Editing a minibinder against UDP-N-acetylenolpyruvoylglucosamine reductase

The target was UDP-N-acetylenolpyruvoylglucosamine reductase from Oceanobacillus.

Target sequence: MKISSDILTPRDGNLKRPSQTNNASFQNLVQTQSEQLKTQEFTQMVKQITEQGDKLSRYRSFRELVKFKRMVKGFLEKATSEGYLLEKKQSFGMQGSRQLSTVKIIDEKIAKLAEDLMDEEKKTIDILGLIGEIKGLLVNIYT

Starting binder sequence: MDEEALEEAYRLIKAVEEAEDPEERKKKLRELVRFFIKNDFEDEDDIEIYIKIDKWLEKLFEDD

Predicted starting complex, target first:
């Protein structure tokens, strides 16, 4: 009779950890759907930023630049609130430094957009190129 | 809206208006644009300022 060694082995002990099999499958499903909804929201914001960028490149106006900047800043604020970017006080290690650098680079490119709008030598394609660089940085934040 | 930042914006606007030399006016206008981009002005009440800036920018590039 070796019933006690089979029954008393810690098979139930493994299951006493939060059930990884059933909870893991359910948590993976819920997390995947939540991630898809967030990705859809950010993709929609990038679409709106793209449309504003096209207006900015076409009209080359300060008003369109201000609107573009507001949309980009709104994206960054939402990315911070959703945990894709860290606040300055929460930056730790290499990841935090990279995220702070990305925001700084975006800010610098927006300032360069303002300079390029005031530069007679800059063409529509130069403006679109800089806007494309900004959009690429935004997409990289959430993908 | 930051009232101190808005007061500085009006000071810069006045400097653009008072500049008689085209190169001085262009310099002051660039300072104004940089100031607005550096600061977060969110209120749509500022749209008349943005229109004025656009008219100055358009005139400056027409002269060149």
């Amino acid at each position: 009779m070796k019933i006690s060694s089979d029954i008393l082995t810690p098979r139930d002990g493994n299951l006493k950890r939060p059930s990884q099999t059933n909870n893991a499958s359910f948590q993976n499903l819920v997390q995947t759907q939540s991630e898809q909804l967030k990705t859809q929201e950010f993709t929609q914001m990038v679409k709106q930023i793209t449309e504003q960028g096209d207006k900015l490149s076409r009209y080359r106006s300060f008003r369109e630049l201000v609107k573009f900047k507001r949309m980009v800043k709104g994206f960054l604020e939402k990315a911070t609130s959703e945990g894709y970017l860290l606040e300055k006080k929460q930056s730790f290690g290499m990841q935090g430094s990279r995220q702070l650098s990305t925001v700084k680079i975006i800010d610098e490119k927006i300032a360069k957009l303002a300079e390029d709008l005031m530069d007679e030598e800059k063409k529509t394609i130069d403006i679109l190129g800089l806007i494309g660089e900004i959009k690429g940085l935004l997409v990289n934040i959430y993908t | 809206m930051d009232e101190e930042a808005l007061e500085e914006a009006y000071r810069l606007i006045k400097a653009v208006e008072e500049a008689e030399d085209p190169e001085e006016r262009k310099k002051k206008l660039r300072e104004l644009v940089r100031f607005f981009i550096k600061n977060d002005f969110e209120d749509e009440d500022d749209i008349e300022i943005y229109i004025k800036i656009d008219k100055w920018l358009e005139k400056l590039f027409e002269d060149d």

All structures and binding outcomes here were computed rather than measured, so experiments might show something different.

1. K14R/D21S was predicted to be neutral for binding. Binder K14, in helix 1, and D21, in a loop, had no stable contact with the target, and neither did their replacements. Swapping one positive side chain for another and removing a negative charge apparently mattered little away from the interface. The starting design remained the incumbent.

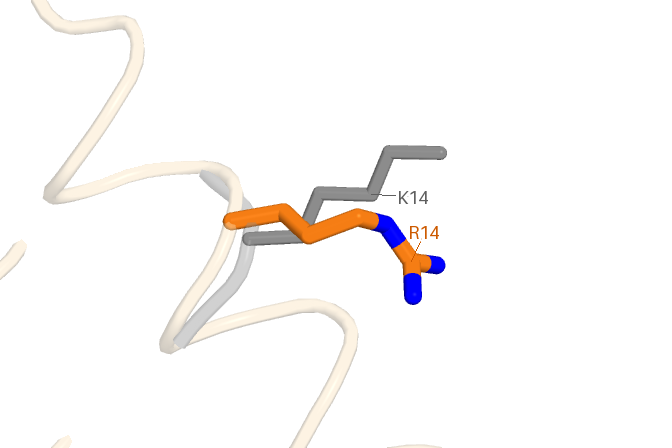
K14R, with no target residue near enough to draw; close-ups show the old side chain in gray, the new one in orange and target residues in blue. These views use one predicted model apiece and draw its polar contacts as dashes; the text counts only contacts that most of the models share.

2. With I51V, the modelled interaction with the target was essentially unaffected. The isoleucine, in binder helix 3, only grazed target R63, and valine, one carbon smaller, made no lasting contact. So marginal a touch was probably worth little. The edit was not kept.

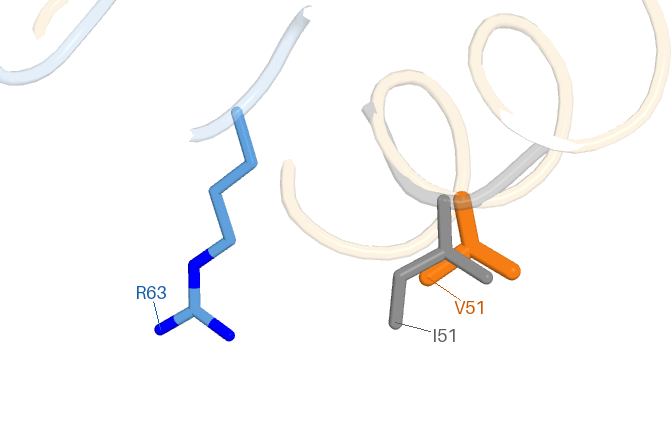
I51V beside target R63.

3. The binder was altered by R30S/D54N/L57A, and its predicted grip was greatly loosened. In the incumbent, R30 in helix 2 and L57 in helix 3 both lay against target M118. Binder D54, also in helix 3, rested on target S61 and F62 and hydrogen-bonded to the backbone of F62 and R63. The variant could not be placed reliably and was dropped. Shortening the side chains around target M118 and removing a charge suited to backbone NH groups could each have hurt.

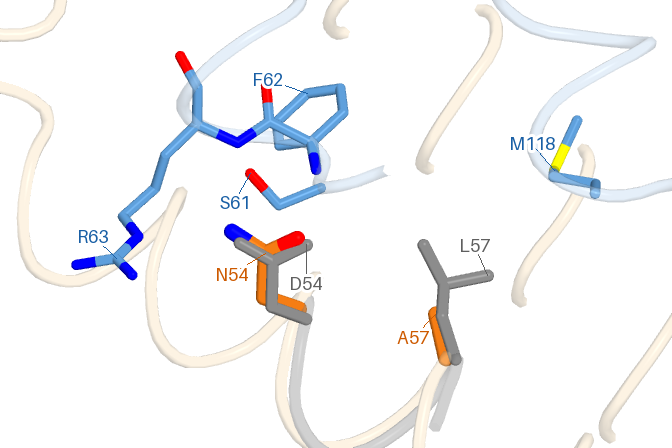
D54N and L57A overlaid on the incumbent's pose, with target S61, F62, R63 and M118.

4. The binder bearing R30K performed like the incumbent in the predictions and was not adopted. Lysine leaned on target M118 just as arginine had. Both have a long hydrocarbon stem beneath the charge, which suggested that this contact used the stem more than arginine's particular head group.

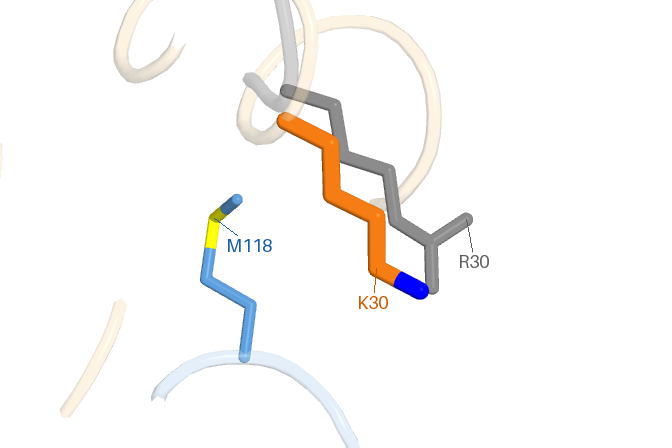
R30K next to target M118.

5. D40G/D54A yielded a binder expected to grip the target far less firmly than the incumbent. Binder D40, in a loop, had formed a salt bridge with target K69, while binder D54 had bonded to the backbone of target F62 and R63. Glycine and alanine side chains can do neither job. No trustworthy bound arrangement emerged, and the pair was discarded without showing which loss mattered more.

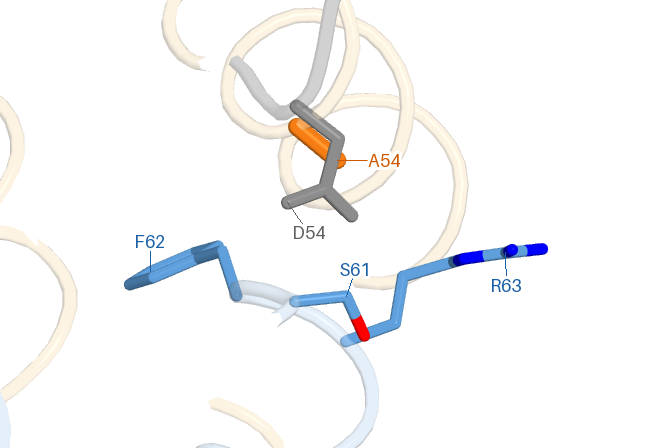
D54A superimposed on the incumbent's pose, with target S61, F62 and R63.

6. R34P/E42M/F61I was computed to be strongly unfavorable for binding. Binder R34, in helix 2, had paired with target E115, and binder F61, in helix 3, had touched target L117, M118 and E120. The binder's loop residue E42 had no regular partner. The variant's position on the target was uncertain, and it was rejected. Proline may have disrupted the helix as well as removing the salt bridge, though losing the aromatic ring could also have contributed.

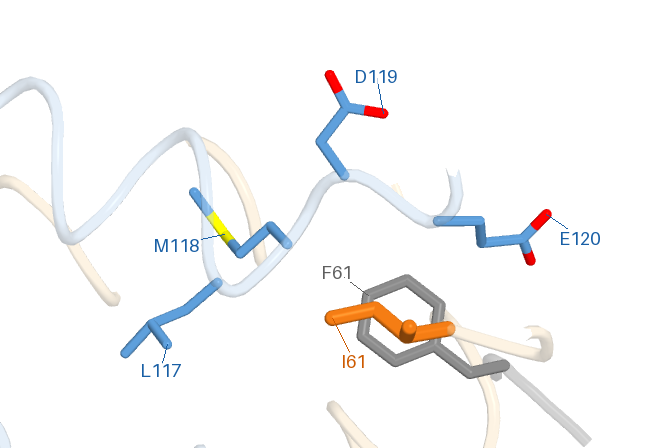
F61I laid onto the incumbent's pose, with target L117, M118, D119 and E120.

7. The predicted interaction between the target and the R34K/D54N/D64E variant suffered. Its binding geometry was too uncertain to read new contacts from. Lysine preserved the charge that had faced target E115, and glutamate preserved the charge at the binder's unengaged C-terminus. That left D54N, which neutralized a partner of the target backbone, as a reasonable but unproven suspect. The incumbent stayed.

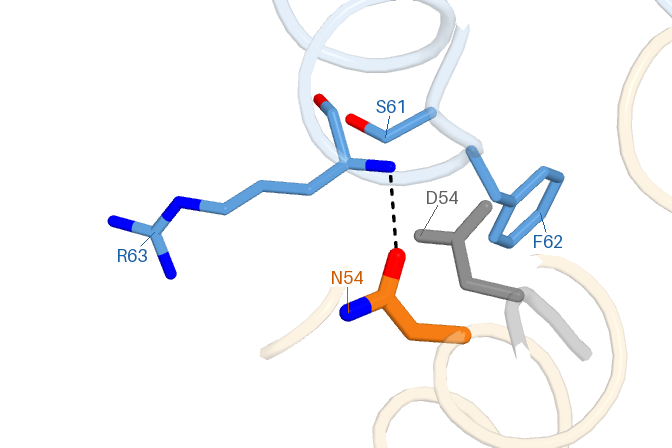
D54N near target S61, F62 and R63.

8. The binder was altered by D64N, which left its modelled grip about as it was. The terminal aspartate had no persistent contact, whereas asparagine hydrogen-bonded to target E120. An amide suits a glutamate better than another acid does, but a bond at an exposed, mobile chain end probably adds little. The edit was not carried forward.

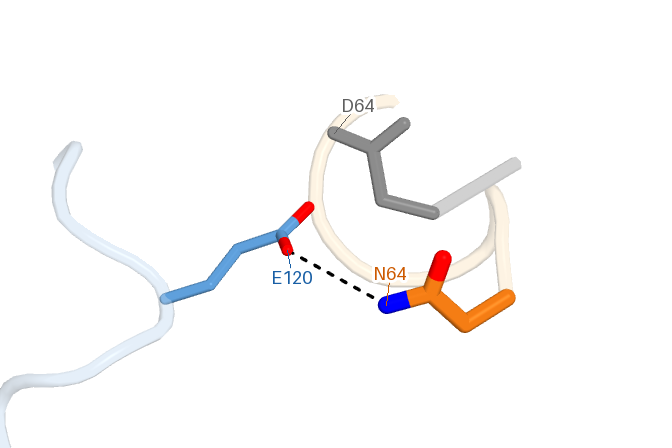
D64N alongside target E120.

9. The binder bearing F36Y far outperformed the incumbent in predicted binding and replaced it. Both rings, in helix 2, sat against target F62, but with tyrosine the binder shifted on the target. Binder I37 gained packing against target K69, binder D46 formed a salt bridge with target R70, and binder L57 reached target F62. In exchange, binder I37 left target F62, and binder D54 lost its contact with target S61 and its bond to the F62 backbone. No hydrogen bond to the target appeared for the new hydroxyl, so the benefit may have come from the overall reseating.

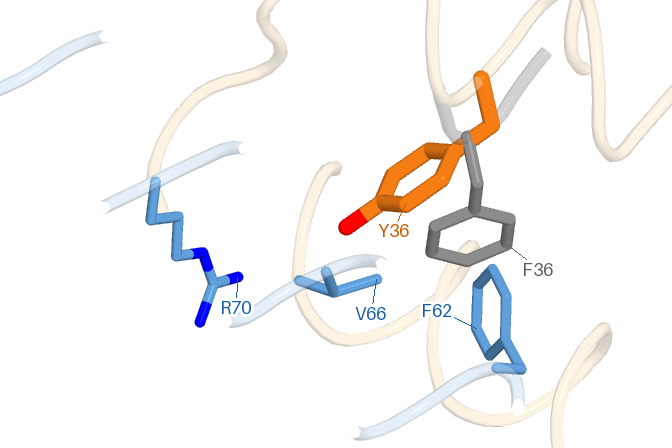
F36Y with target F62, V66 and R70.

10. R30L/K38R/L57W yielded a binder predicted to grip more firmly than the incumbent. Binder L57 had touched only target F62. Tryptophan spread across target S61, F62, L65, L117 and M118 and hydrogen-bonded to the backbone of R60, a good chemical match for a broad, mostly nonpolar patch with a polar edge. Binder L30 kept the contact with target M118 and added E115, while position 38 in helix 2 stayed unengaged.

The binder shifted again. Its K26 and L29 settled against target M118, with K26 also bonding to that residue's backbone. Meanwhile binder V33, R34 and I37 lost their respective contacts with target M118, E115 and A114. Tryptophan looked like the main contributor, although it was not tested alone. All three edits joined F36Y in the new incumbent.

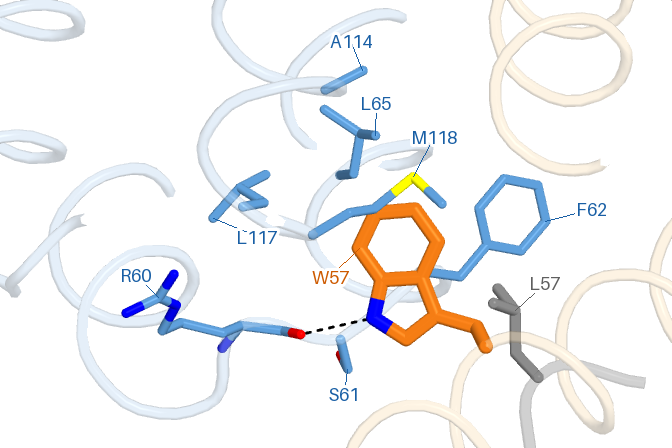
L57W among target R60, S61, F62, L65, A114, L117 and M118.

11. Y36L/D40W/W57F was highly unfavorable for predicted binding. Binder L36 scarcely reached target F62, where tyrosine had packed. Binder W40 lay against target K69 and K73 but could not replace aspartate's salt bridges to them. Binder F57 covered much of tryptophan's patch, yet lost target L65 and the bond to the R60 backbone. Gains elsewhere, including a salt bridge from binder D43 to target R70, evidently did not compensate. Each edit gave up something plausibly useful, and none was kept.

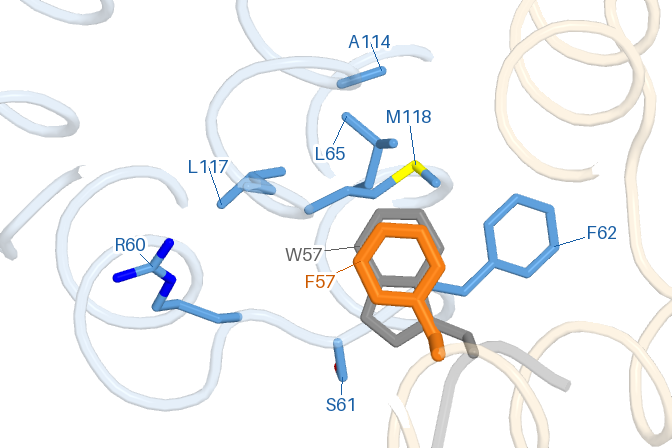
W57F with target R60, S61, F62, L65, A114, L117 and M118.

12. With K27A/L30K/F35Y, the computed interaction was largely unaffected. Binder positions 27 and 35, in helix 2, had no stable target contact before or after. Binder K30 stayed on target M118 and traded leucine's packing against E115 for a salt bridge with D119. Among other adjustments, binder R34 regained its bridge to target E115, and binder V33 moved from target F62 to M118. The changes may have cancelled out, or exposed salt bridges may have been worth little here. The incumbent was retained.

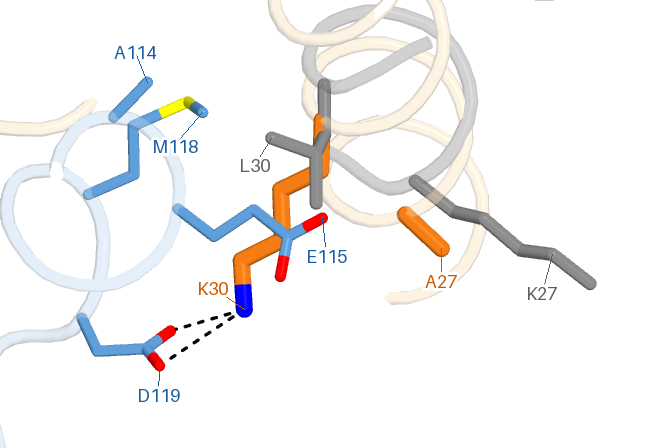
L30K and K27A, with target A114, E115, M118 and D119.

13. The binder was altered by Y36F/I53T/L60P, and its expected grip was sharply loosened. Back as phenylalanine, binder residue 36 no longer held onto target F62. In helix 3, binder T53 still met that ring, though with a smaller and more polar side chain than isoleucine. Binder P60 lost leucine's contact with target M118 and may have distorted the helix. The result agreed with the value of tyrosine in trial 9, but all three edits were plausible liabilities, and they were dropped.

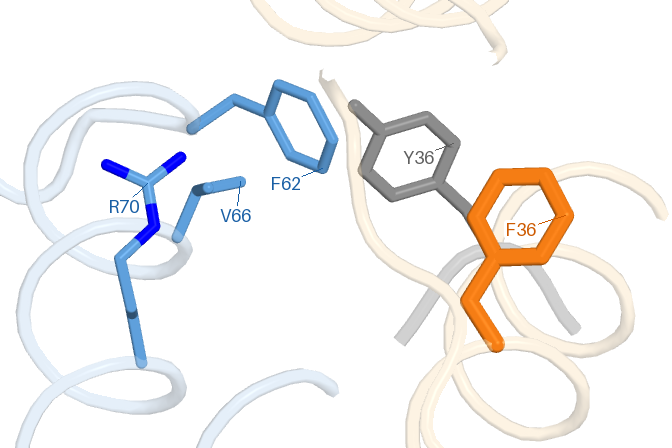
Y36F near target F62, V66 and R70.

14. The binder bearing V33L/I37Y underperformed the incumbent by a wide predicted margin. In helix 2, binder V33 had touched target F62, while binder I37 had packed against target L65 and K69 and made a backbone hydrogen bond to K69. Both edits added bulk to this face, so crowding was a possible cause, but there was no dependable model of the complex to confirm it. The pair was set aside.

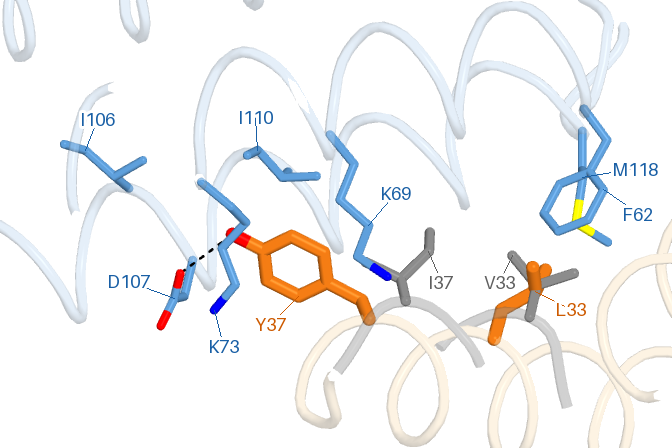
I37Y and V33L, with target F62, K69, K73, I106, D107, I110 and M118.

15. V33W yielded a binder modelled to hold the target much less firmly than the incumbent. Valine had touched only target F62, whereas tryptophan also reached L65, A114 and M118, and some further contacts appeared elsewhere. However, binder K26 and W57 lost their bonds to the backbones of target M118 and R60, respectively, and binder L29 came off target M118. The new ring probably competed for the patch that binder W57 already occupied, so touching more residues did not mean a better fit. Valine stayed.

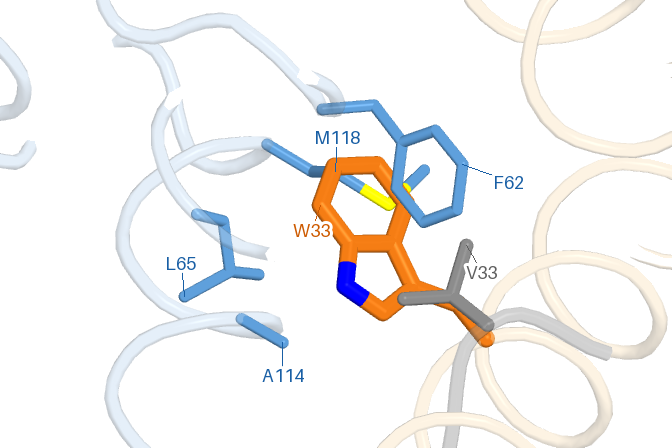
V33W with target F62, L65, A114 and M118.

16. Y50D/L60I/F61Y, all in helix 3, was predicted to be very unfavorable for binding. Binder Y50 had covered target F62 and V66, but aspartate only brushed F62. Binder I60 maintained the contact with target M118. Binder Y61 hydrogen-bonded to target R60 and the backbone of L117, both of which phenylalanine had merely skimmed. Since those two positions kept or gained contacts, the likeliest problem was replacing an aromatic ring with a short acid beside nonpolar residues. The variant was rejected.

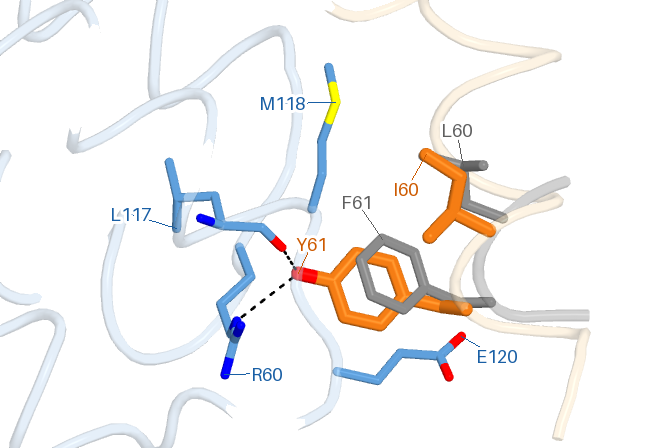
F61Y and L60I, with target R60, L117, M118 and E120.

17. The modelled interaction between the target and the I37Y variant suffered badly. Tyrosine still lay against target L65 and K69, but the backbone hydrogen bond to K69 disappeared. The larger ring may have kept the end of binder helix 2 from approaching closely. This edit alone could therefore have accounted for the drop in trial 14, leaving the effect of V33L unknown. Isoleucine was kept.

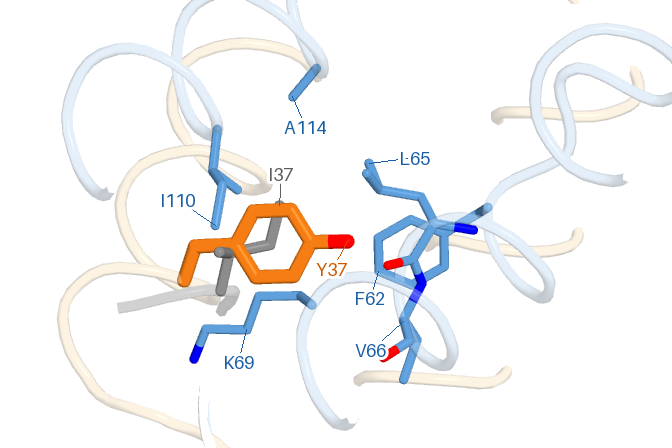
I37Y among target F62, L65, V66, K69, I110 and A114.

18. The binder was altered by K28R/R34L, and its predicted grip was tightened. Binder position 28, in helix 2, had no lasting target contact with either side chain. Binder R34, without its salt bridge since trial 10, had only grazed target A111, and leucine packed against it, a natural nonpolar partner for alanine. Binder Y36 took over the contact with target V66 from binder Y50, and binder R38 gained a salt bridge with target D107. Binder I37 lost target L65, and binder D40 lost its bridge to target K69. The contacts pointed to R34L, though it was not isolated, and both edits were kept.

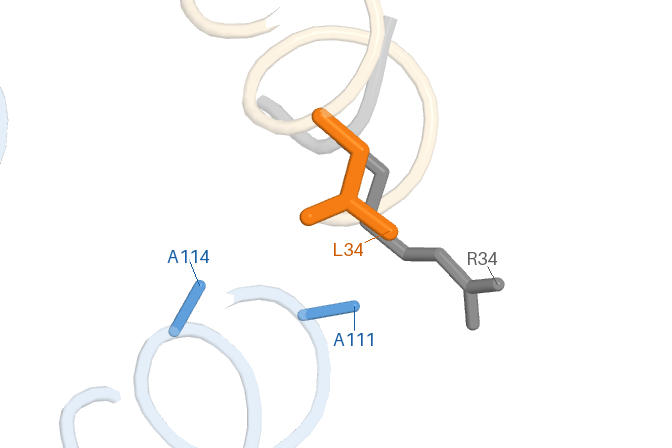
R34L beside target A111 and A114.

The best design overall was the one from trial 18, carrying K28R/R30L/R34L/F36Y/K38R/L57W. Its predicted binding was far better than that of the starting design, and its interface was modelled with confidence.

Final binder sequence: MDEEALEEAYRLIKAVEEAEDPEERKKRLLELVLFYIRNDFEDEDDIEIYIKIDKWWEKLFEDD

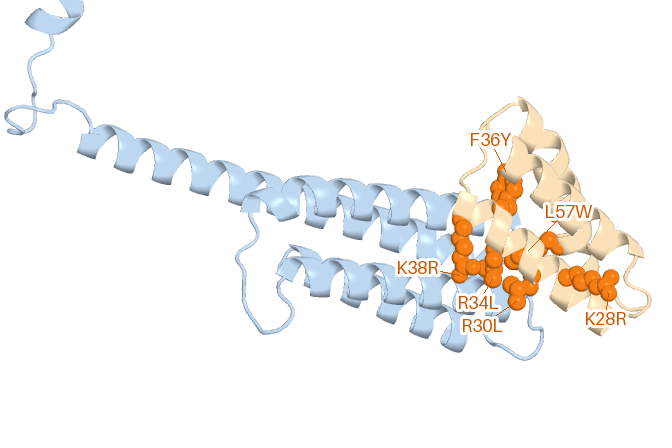
The whole final complex, with the target in pale blue, the binder in pale orange and the side chains that differ from the start as orange spheres.

For this target, the predictions favored a binder that enclosed target F62 and M118 with aromatic and aliphatic side chains from helices 2 and 3. Binder V33, Y36, Y50 and I53 gathered around target F62, binder K26, L29, L30 and L60 gathered around target M118, and binder W57 spanned both. Tyrosine at binder position 36 had the clearest support, from a single edit. Tryptophan at 57, an aromatic ring at 50 and leucine at 34 were supported only by combined edits, while position 30 appeared to accept arginine, lysine or leucine, all of which offer hydrocarbon to pack with. Complementary charges completed the modelled interface, with binder D40 facing target K73 and binder R38 facing target D107.

The predictions most clearly disfavored large rings in place of the binder's compact V33 and I37. Variants that put proline in the contacting helices or shrank the aromatics around target F62 also fared poorly. So did every early variant that replaced binder D54, although that change was never made alone and D54 was not among the final contacts. Edits confined to the periphery made little predicted difference, and extra contacts did not rescue variants that disturbed the fit around target F62 and M118.